The target's binding site poses a mixed problem. Greasy and aromatic side chains lie beside a strongly basic strand, so a binder must bury nonpolar surface while finding partners for positive charge. The target is an MmcQ/YjbR family DNA-binding protein from Hyphomicrobiales, and the binder is a nanobody. Nothing here was measured in a laboratory: the structures were computed, and each effect was called from how a predictive model judged the interface.

Target sequence: MTPEDVRRIALELPAATEKSHFGKPDFRVRDRVFATLPEDGNAVVKLTRDQQEMMCAAEPAVFRPVDGGWGKQGWTLVMLAVADEKTLRSVLVTVWRNTAPATLRKAFDLAGGGNRIDVGQRN

Starting nanobody: QVQLVESGGGVVQPGRSLRLSCAASGSTDRIFIMGWYRQAPGKQRELVASIHGPLDTINYADSVKGRFTISRDNSKNTMYLQMNSLKPEDTAVYYCYAFLDGDEDDDEDDDLDYWGQGTQVTVSS

Backbone model:
Amino acid sequence: MTPEDVRRIALELPAATEKSHFGKPDFRVRDRVFATLPEDGNAVVKLTRDQQEMMCAAEPAVFRPVDGGWGKQGWTLVMLAVADEKTLRSVLVTVWRNTAPATLRKAFDLAGGGNRIDVGQRN
Amino acid sequence: QVQLVESGGGVVQPGRSLRLSCAASGSTDRIFIMGWYRQAPGKQRELVASIHGPLDTINYADSVKGRFTISRDNSKNTMYLQMNSLKPEDTAVYYCYAFLDGDEDDDEDDDLDYWGQGTQVTVSS
């Protein structure tokens, strides 16, 4: 995946916005940051500590904690070169849900929570 | 909210050095981006150097690379700009800048960009 894929997917999420300072985009819901795009071709996402531990253990080639205090807060590097679209969409929905107000999160879940974003019903 | 207070400006000869300081107070744990801008007379304000969360990535304007060094002391909530080999083209008002991660409350209309008052740096023979 690429940084442009992250931008596309993140901005599909309800009330998601992009702000850019010095060419460094971050993605927000209600002004809270859930993801960033450093210039190294990767993404950084704000997971909970439990999510970070689980995802880094399950997919260590894709997810790695950021070093230092930021990483101890749950900030996690996503290796875009090896991440597929399904994994990227899943983690971006996850960090958006962690950050979004309860009203937006409930509305998103009622609409099928990412499983129904583009496709409608399936058996 | 944060307050930013710059110090260390002055008048120096070309080739000399200055060190700018920016002391931050208030909601400093919310600071996501910190940096230095400068504005010369009749020009637009431009980025000099910055530190960006969550990787603490450091960026420099091309015009200052190799001469200026940004650093931060979190124990003192203070950011520094070491300016070496100063040139007349570096003459400007230097502003400390901070960008805060937004609050959960309904403060969406609040400005998240904070600026210091500015400190004058003049490089002249």

Numbering is sequential along each chain. In the starting model, the binder's F32 (CDR1) and P54 (CDR2) lay against the target's W70 and W75, while L55 (CDR2) reached P38, V44 and V66. In CDR3, F99 lay against R28 and D101 formed a salt bridge with K46. Each round below altered the best design so far, called the parent.

### Round 1: D101W

Once D101W was made, the binder was predicted to grip the target more tightly than the parent did, and the change was carried forward. In CDR3, D101 had paired its negative charge with the target's K46. W101 gave up that salt bridge but covered V33, K46 and W75, and its backbone hydrogen-bonded to that of V33. Tryptophan's broad nonpolar surface probably suited this partly greasy spot better than a lone charge.

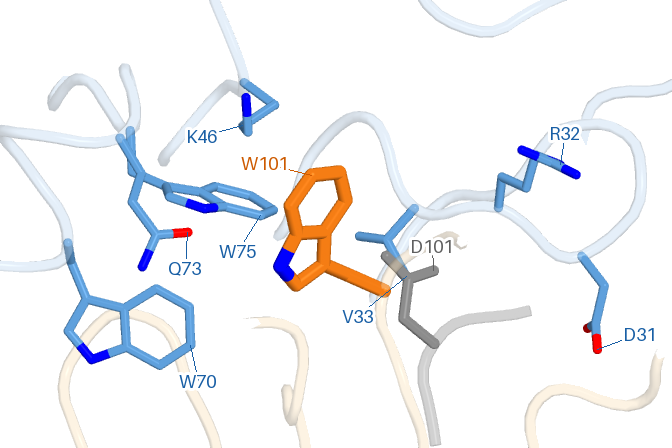
Close-up of D101W, with the old side chain in gray, the new one in orange and the target's D31, R32, V33, K46, W70, Q73 and W75 in blue. In every panel, a dashed line is a polar contact in that particular model; the description keeps to bonds found in a majority of the models.

### Round 2: F32Y

F32Y was predicted to leave a far weaker binder, so the parent was kept. F32, in CDR1, had rested on the target's V33, W70 and W75. Y32 touched T36 and W75 instead, and the binder's D103 lost its salt bridge with R32. The two side chains differ only by a hydroxyl, so a likely reason is that the added polar group fitted poorly in a nonpolar setting.

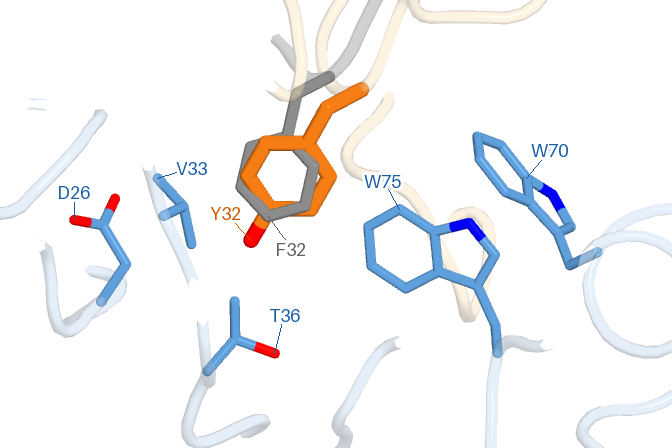
Close-up of F32Y, with the target's D26, V33, T36, W70 and W75.

### Round 3: W101I

Change: W101I. Predicted effect on the binder's hold on the target: looser; the parent stayed in place. W101 had spanned V33, K46 and W75 of the target, whereas I101 touched V33 alone and lost the backbone hydrogen bond there. Isoleucine is greasy but much smaller and has no aromatic ring, which may be why it could not cover the same ground.

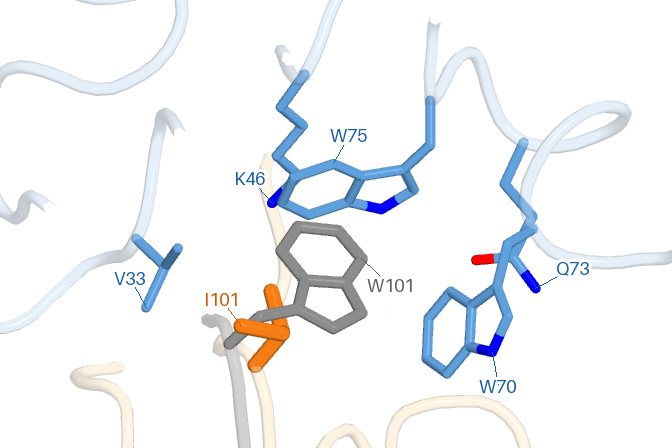
Close-up of W101I, with the target's V33, K46, W70, Q73 and W75.

### Round 4: F99L

F99L, compared with the parent, was predicted to reduce affinity for the target sharply, and it was not kept. F99, in CDR3, had lain against the target's R28 and V33. L99 could not be placed with confidence, so its contacts are unknown. One plausible reason is that leucine lacks the flat aromatic face that phenylalanine can lay against an arginine.

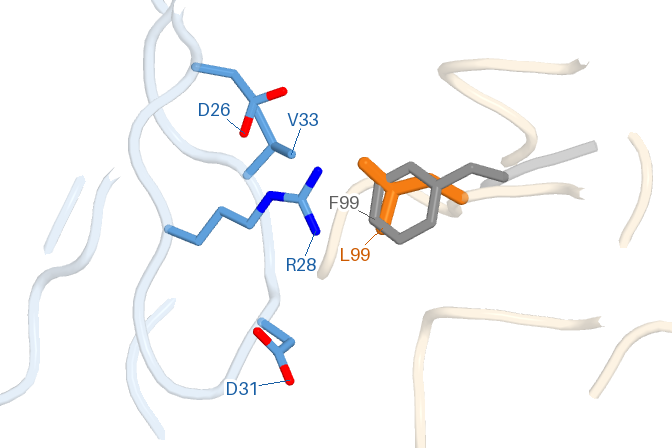
Close-up of F99L, with the target's D26, R28, D31 and V33.

### Round 5: H52Y

Variant H52Y behaved, in the predictions, as a much improved binder, and it became the new parent. H52, in CDR2, had touched only the target's K24. Y52 turned to T36, P38 and V44, adding a hydrogen bond to T36, while neighboring L55 gained contact with E39 and L77. Tyrosine probably suited this patch because it joins a large ring, for the nonpolar residues, to a hydroxyl that can pair with threonine.

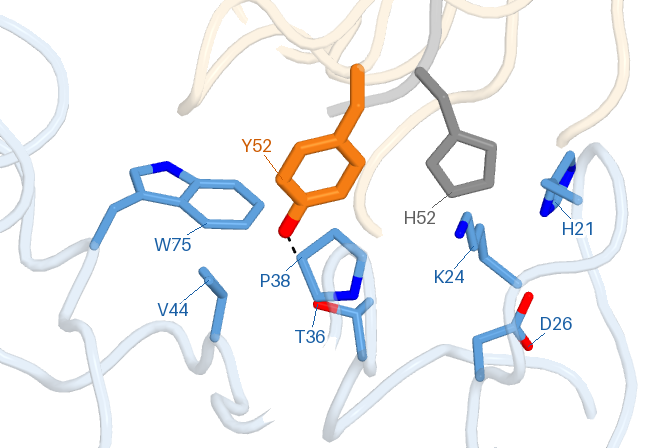
Close-up of H52Y, with the target's H21, K24, D26, T36, P38, V44 and W75.

### Round 6: Y52R

The Y52R variant's affinity probably sank below the parent's, and Y52 was retained. R52 left T36, P38 and V44 for another part of the target, where it formed a salt bridge with D26 and its side chain hydrogen-bonded to the backbone of K24 and P25. L55 also lost E39 and L77. The new polar contacts apparently did not repay the loss of tyrosine's nonpolar cover.

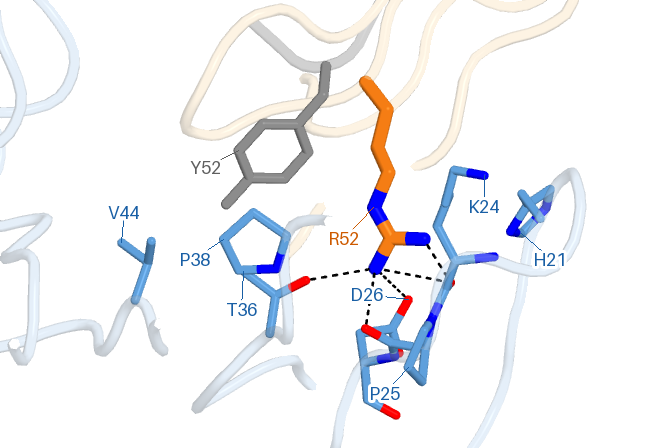
Close-up of Y52R, with the target's H21, K24, P25, D26, T36, P38 and V44.

### Round 7: D103S

Once D103S was made, the binder was predicted to grip the target about as tightly as the parent did; the parent was left unchanged. D103, in CDR3, had hydrogen-bonded to the target's R32 through its backbone. S103 came only marginally near R32. That bond therefore seems to have mattered little to the predicted hold.

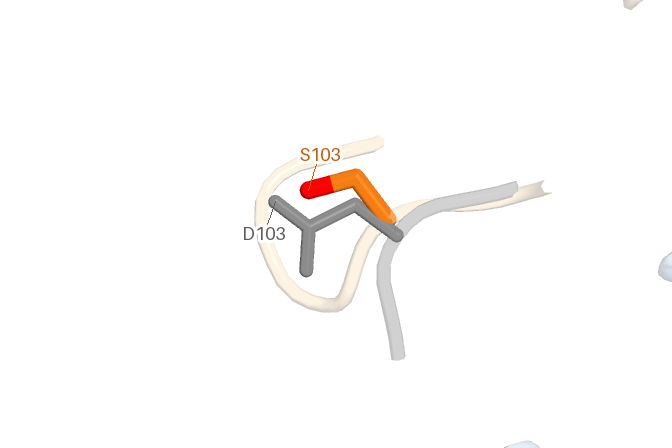
Close-up of D103S, where no target residue is near enough to be drawn.

### Round 8: D103M

D103M was predicted to leave an equally good binder, and the parent again stood. As with serine, the backbone hydrogen bond to the target's R32 disappeared, and M103 made only slight contact with that residue. A small polar side chain and a long nonpolar one gave the same result, which suggests that this position sits at the margin of the interface.

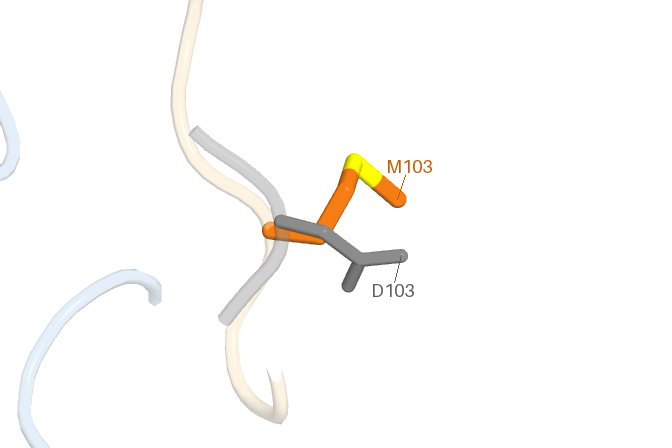
Close-up of D103M, where no target residue is near enough to be drawn.

### Round 9: L55M

Change: L55M. Predicted effect on the binder's hold on the target: much looser; the parent kept L55. This CDR2 leucine had touched the target's P38, E39, V44, V66 and L77. M55 kept P38, V44 and L77 but lost E39 and V66, and the binder's Y52 came away from P38 and V44. Methionine is nonpolar too, but its longer, more flexible chain may have filled the space less neatly.

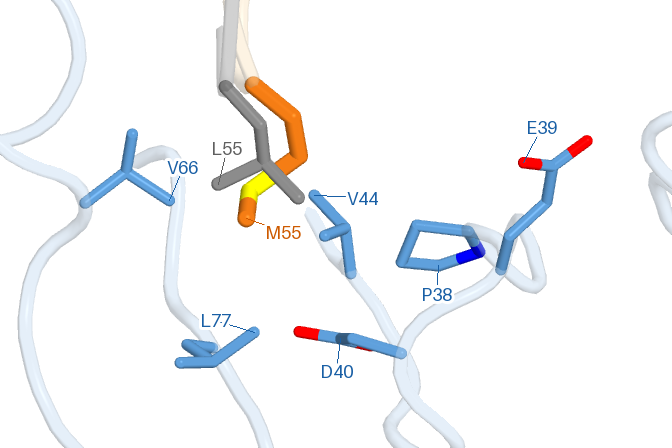
Close-up of L55M, with the target's P38, E39, D40, V44, V66 and L77.

### Round 10: G53R with F99D

G53R and F99D together, compared with the parent, were predicted to enhance affinity for the target, and both were carried forward. In CDR2, G53 had offered a backbone hydrogen bond to W70; R53 laid its side chain against that tryptophan instead. In CDR3, F99 had touched H21, R28 and V33, while D99 formed salt bridges with K19 and R28. Opposite charges make the aspartate's role easy to rationalize, but neither change was tested alone, so the gain belongs to the pair.

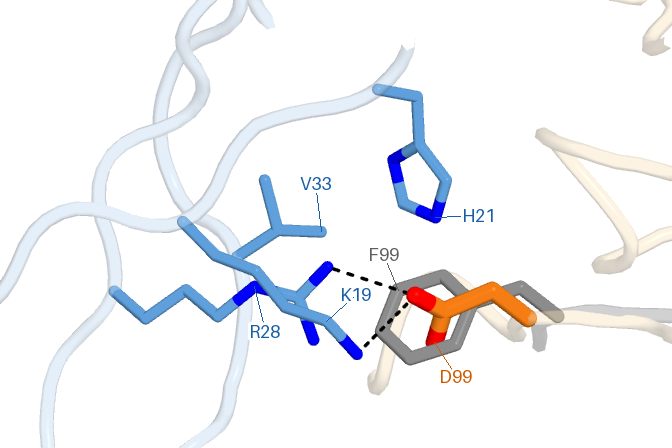
Close-up of F99D, with the target's K19, H21, R28 and V33.

### Round 11: P54G

Variant P54G behaved, in the predictions, as a badly compromised binder, and P54 stayed. The CDR2 proline had rested against the target's W70. G54 had no confidently modelled position. Glycine has no side chain to cover a tryptophan, and it also makes a loop more flexible; either could account for the loss.

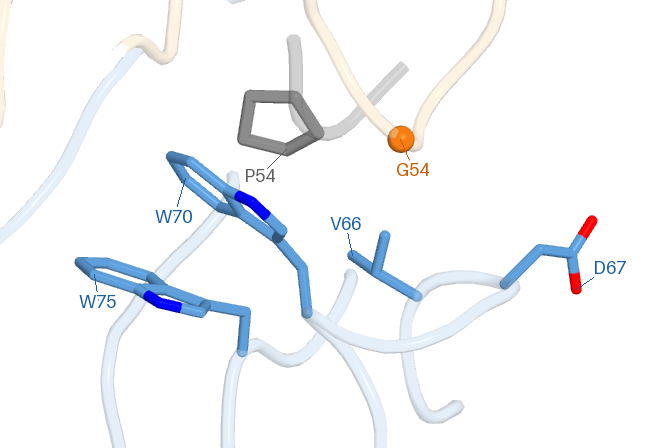
Close-up of P54G, with the target's V66, D67, W70 and W75.

### Round 12: P54Y

The P54Y variant's affinity probably sank far below the parent's, so the proline was kept. Y54 made more contacts than P54 had, touching the target's P38, V44, W70 and W75 and hydrogen-bonding to T36. Yet the binder's Y52 lost its own hydrogen bond to T36 and its contact with T36 and V44. The larger side chain seems to have displaced a useful neighbor rather than added to it.

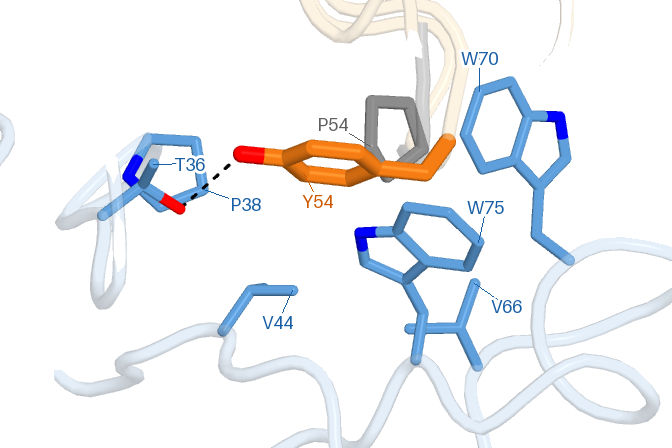
Close-up of P54Y, with the target's T36, P38, V44, V66, W70 and W75.

### Round 13: D29L with M34I

Once D29L and M34I were made together, the binder was predicted to grip the target about as tightly as the parent did, and neither was adopted. Both positions are in CDR1. Residue 29 only grazed the target's W70 before and after, and residue 34 had no lasting target contact either way, which fits the lack of effect.

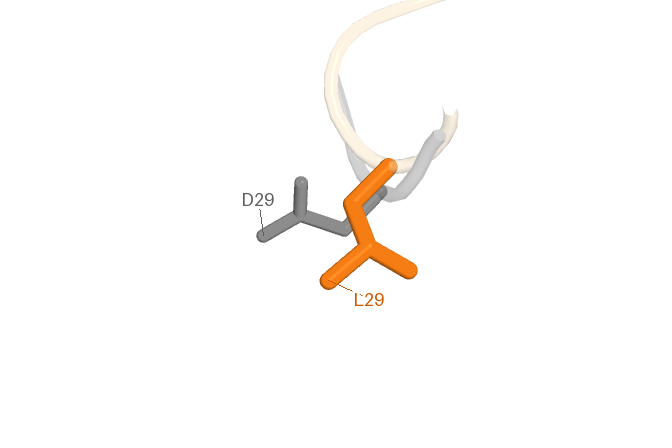
Close-up of D29L, where no target residue is near enough to be drawn.

### Round 14: L55I

L55I was predicted to leave an equally good binder, and the parent was not replaced. I55 kept the target's P38, E39 and V66 but lost V44 and L77, while P54 gained W75. Isoleucine matches leucine in size and greasiness, which may be why it was tolerated. The contacts alone do not explain why losing two partners cost so little.

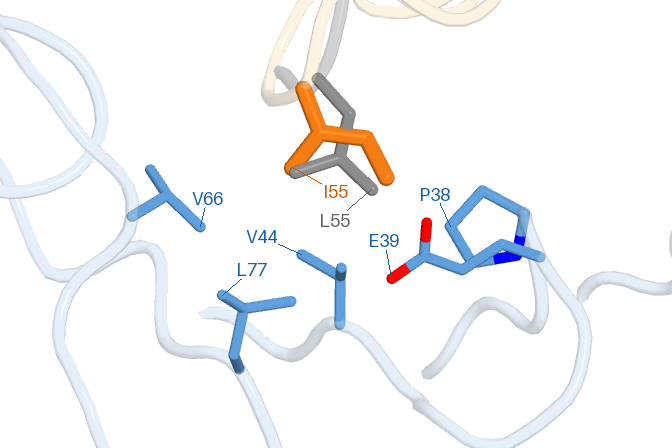
Close-up of L55I, with the target's P38, E39, V44, V66 and L77.

### Round 15: Y52R with G102L

Change: Y52R with G102L. Predicted effect on the binder's hold on the target: much looser; the parent was retained. R52 again exchanged T36, P38 and V44 for K24 and a salt bridge with D26. In CDR3, G102 had barely met R32, and L102 lay against it. Y52R alone had already looked unfavorable in an earlier parent, so it probably contributed, but the share due to G102L is unknown.

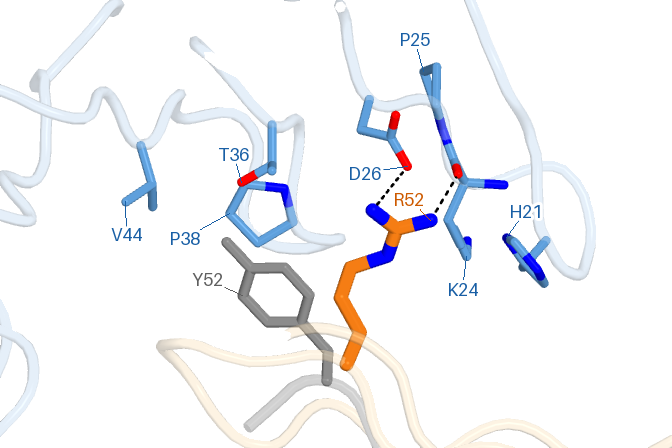
Close-up of Y52R, with the target's H21, K24, P25, D26, T36, P38 and V44.

### Round 16: D105G

D105G, compared with the parent, was predicted to preserve affinity for the target, and the parent remained. Neither D105 nor G105, in CDR3, held a steady contact with the target. Removing this negative charge therefore had no visible consequence.

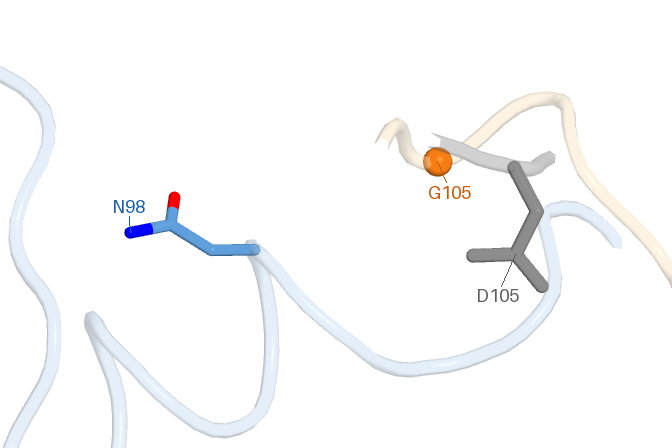
Close-up of D105G, with the old binder laid onto the new pose and the target's N98 drawn.

### Round 17: D106S

Variant D106S behaved, in the predictions, as a binder equivalent to the parent, which was left as it was. D106 had no steady target contact, and neither did S106. The neutral result is what a residue outside the modelled interface would be expected to give.

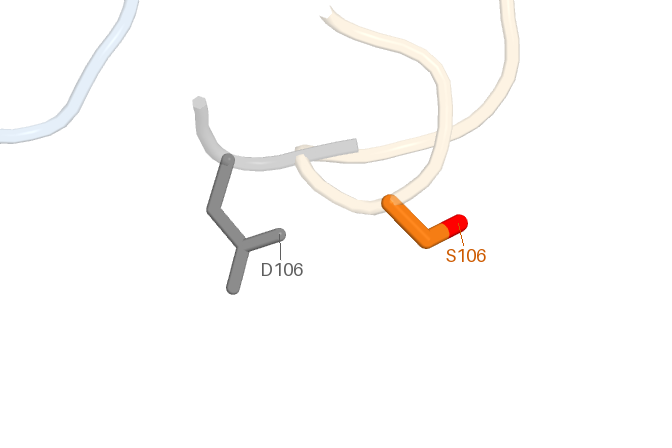
Close-up of D106S, with the old binder laid onto the new pose and no target residue near enough to be drawn.

### The final design and what the site favors

The best design was the one from round 10, carrying D101W, H52Y, G53R and F99D. It was predicted to bind far better than the starting nanobody.

Final nanobody: QVQLVESGGGVVQPGRSLRLSCAASGSTDRIFIMGWYRQAPGKQRELVASIYRPLDTINYADSVKGRFTISRDNSKNTMYLQMNSLKPEDTAVYYCYADLWGDEDDDEDDDLDYWGQGTQVTVSS

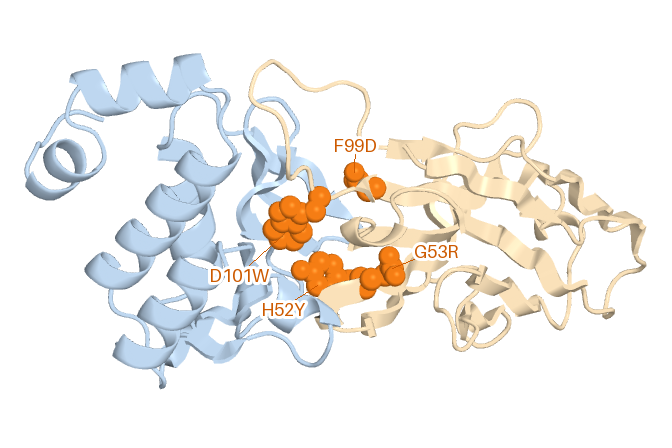
The whole final complex, with the target in pale blue, the binder in pale orange and the side chains that differ from the start shown as orange spheres.

The predictions favor a binder that covers the target's nonpolar patch with closely fitted side chains and places negative charge only where a basic partner is in reach. At position 101, tryptophan was preferred to both aspartate and isoleucine, which points to a large aromatic group over V33, K46 and W75. Position 52 favored tyrosine, whose ring and hydroxyl served T36, P38 and V44; histidine and arginine did worse. Position 32 favored phenylalanine without an added hydroxyl.

Shape mattered as much as greasiness. Position 55 accepted leucine or isoleucine but not methionine, and position 54 favored proline over both glycine and tyrosine. Extra contacts are therefore a poor guide if they disturb a neighbor.

Position 99 seems to suit aspartate, facing K19 and R28, when arginine at 53 covers W70, though that pairing was never separated. Phenylalanine was workable at 99, but leucine was not. Changes at 103, 105 and 106 had little predicted effect, nor did the joint change at 29 and 34, so these positions offer freedom rather than leverage. The predictions advise against trading the cover over T36, P38 and V44 for a salt bridge with D26.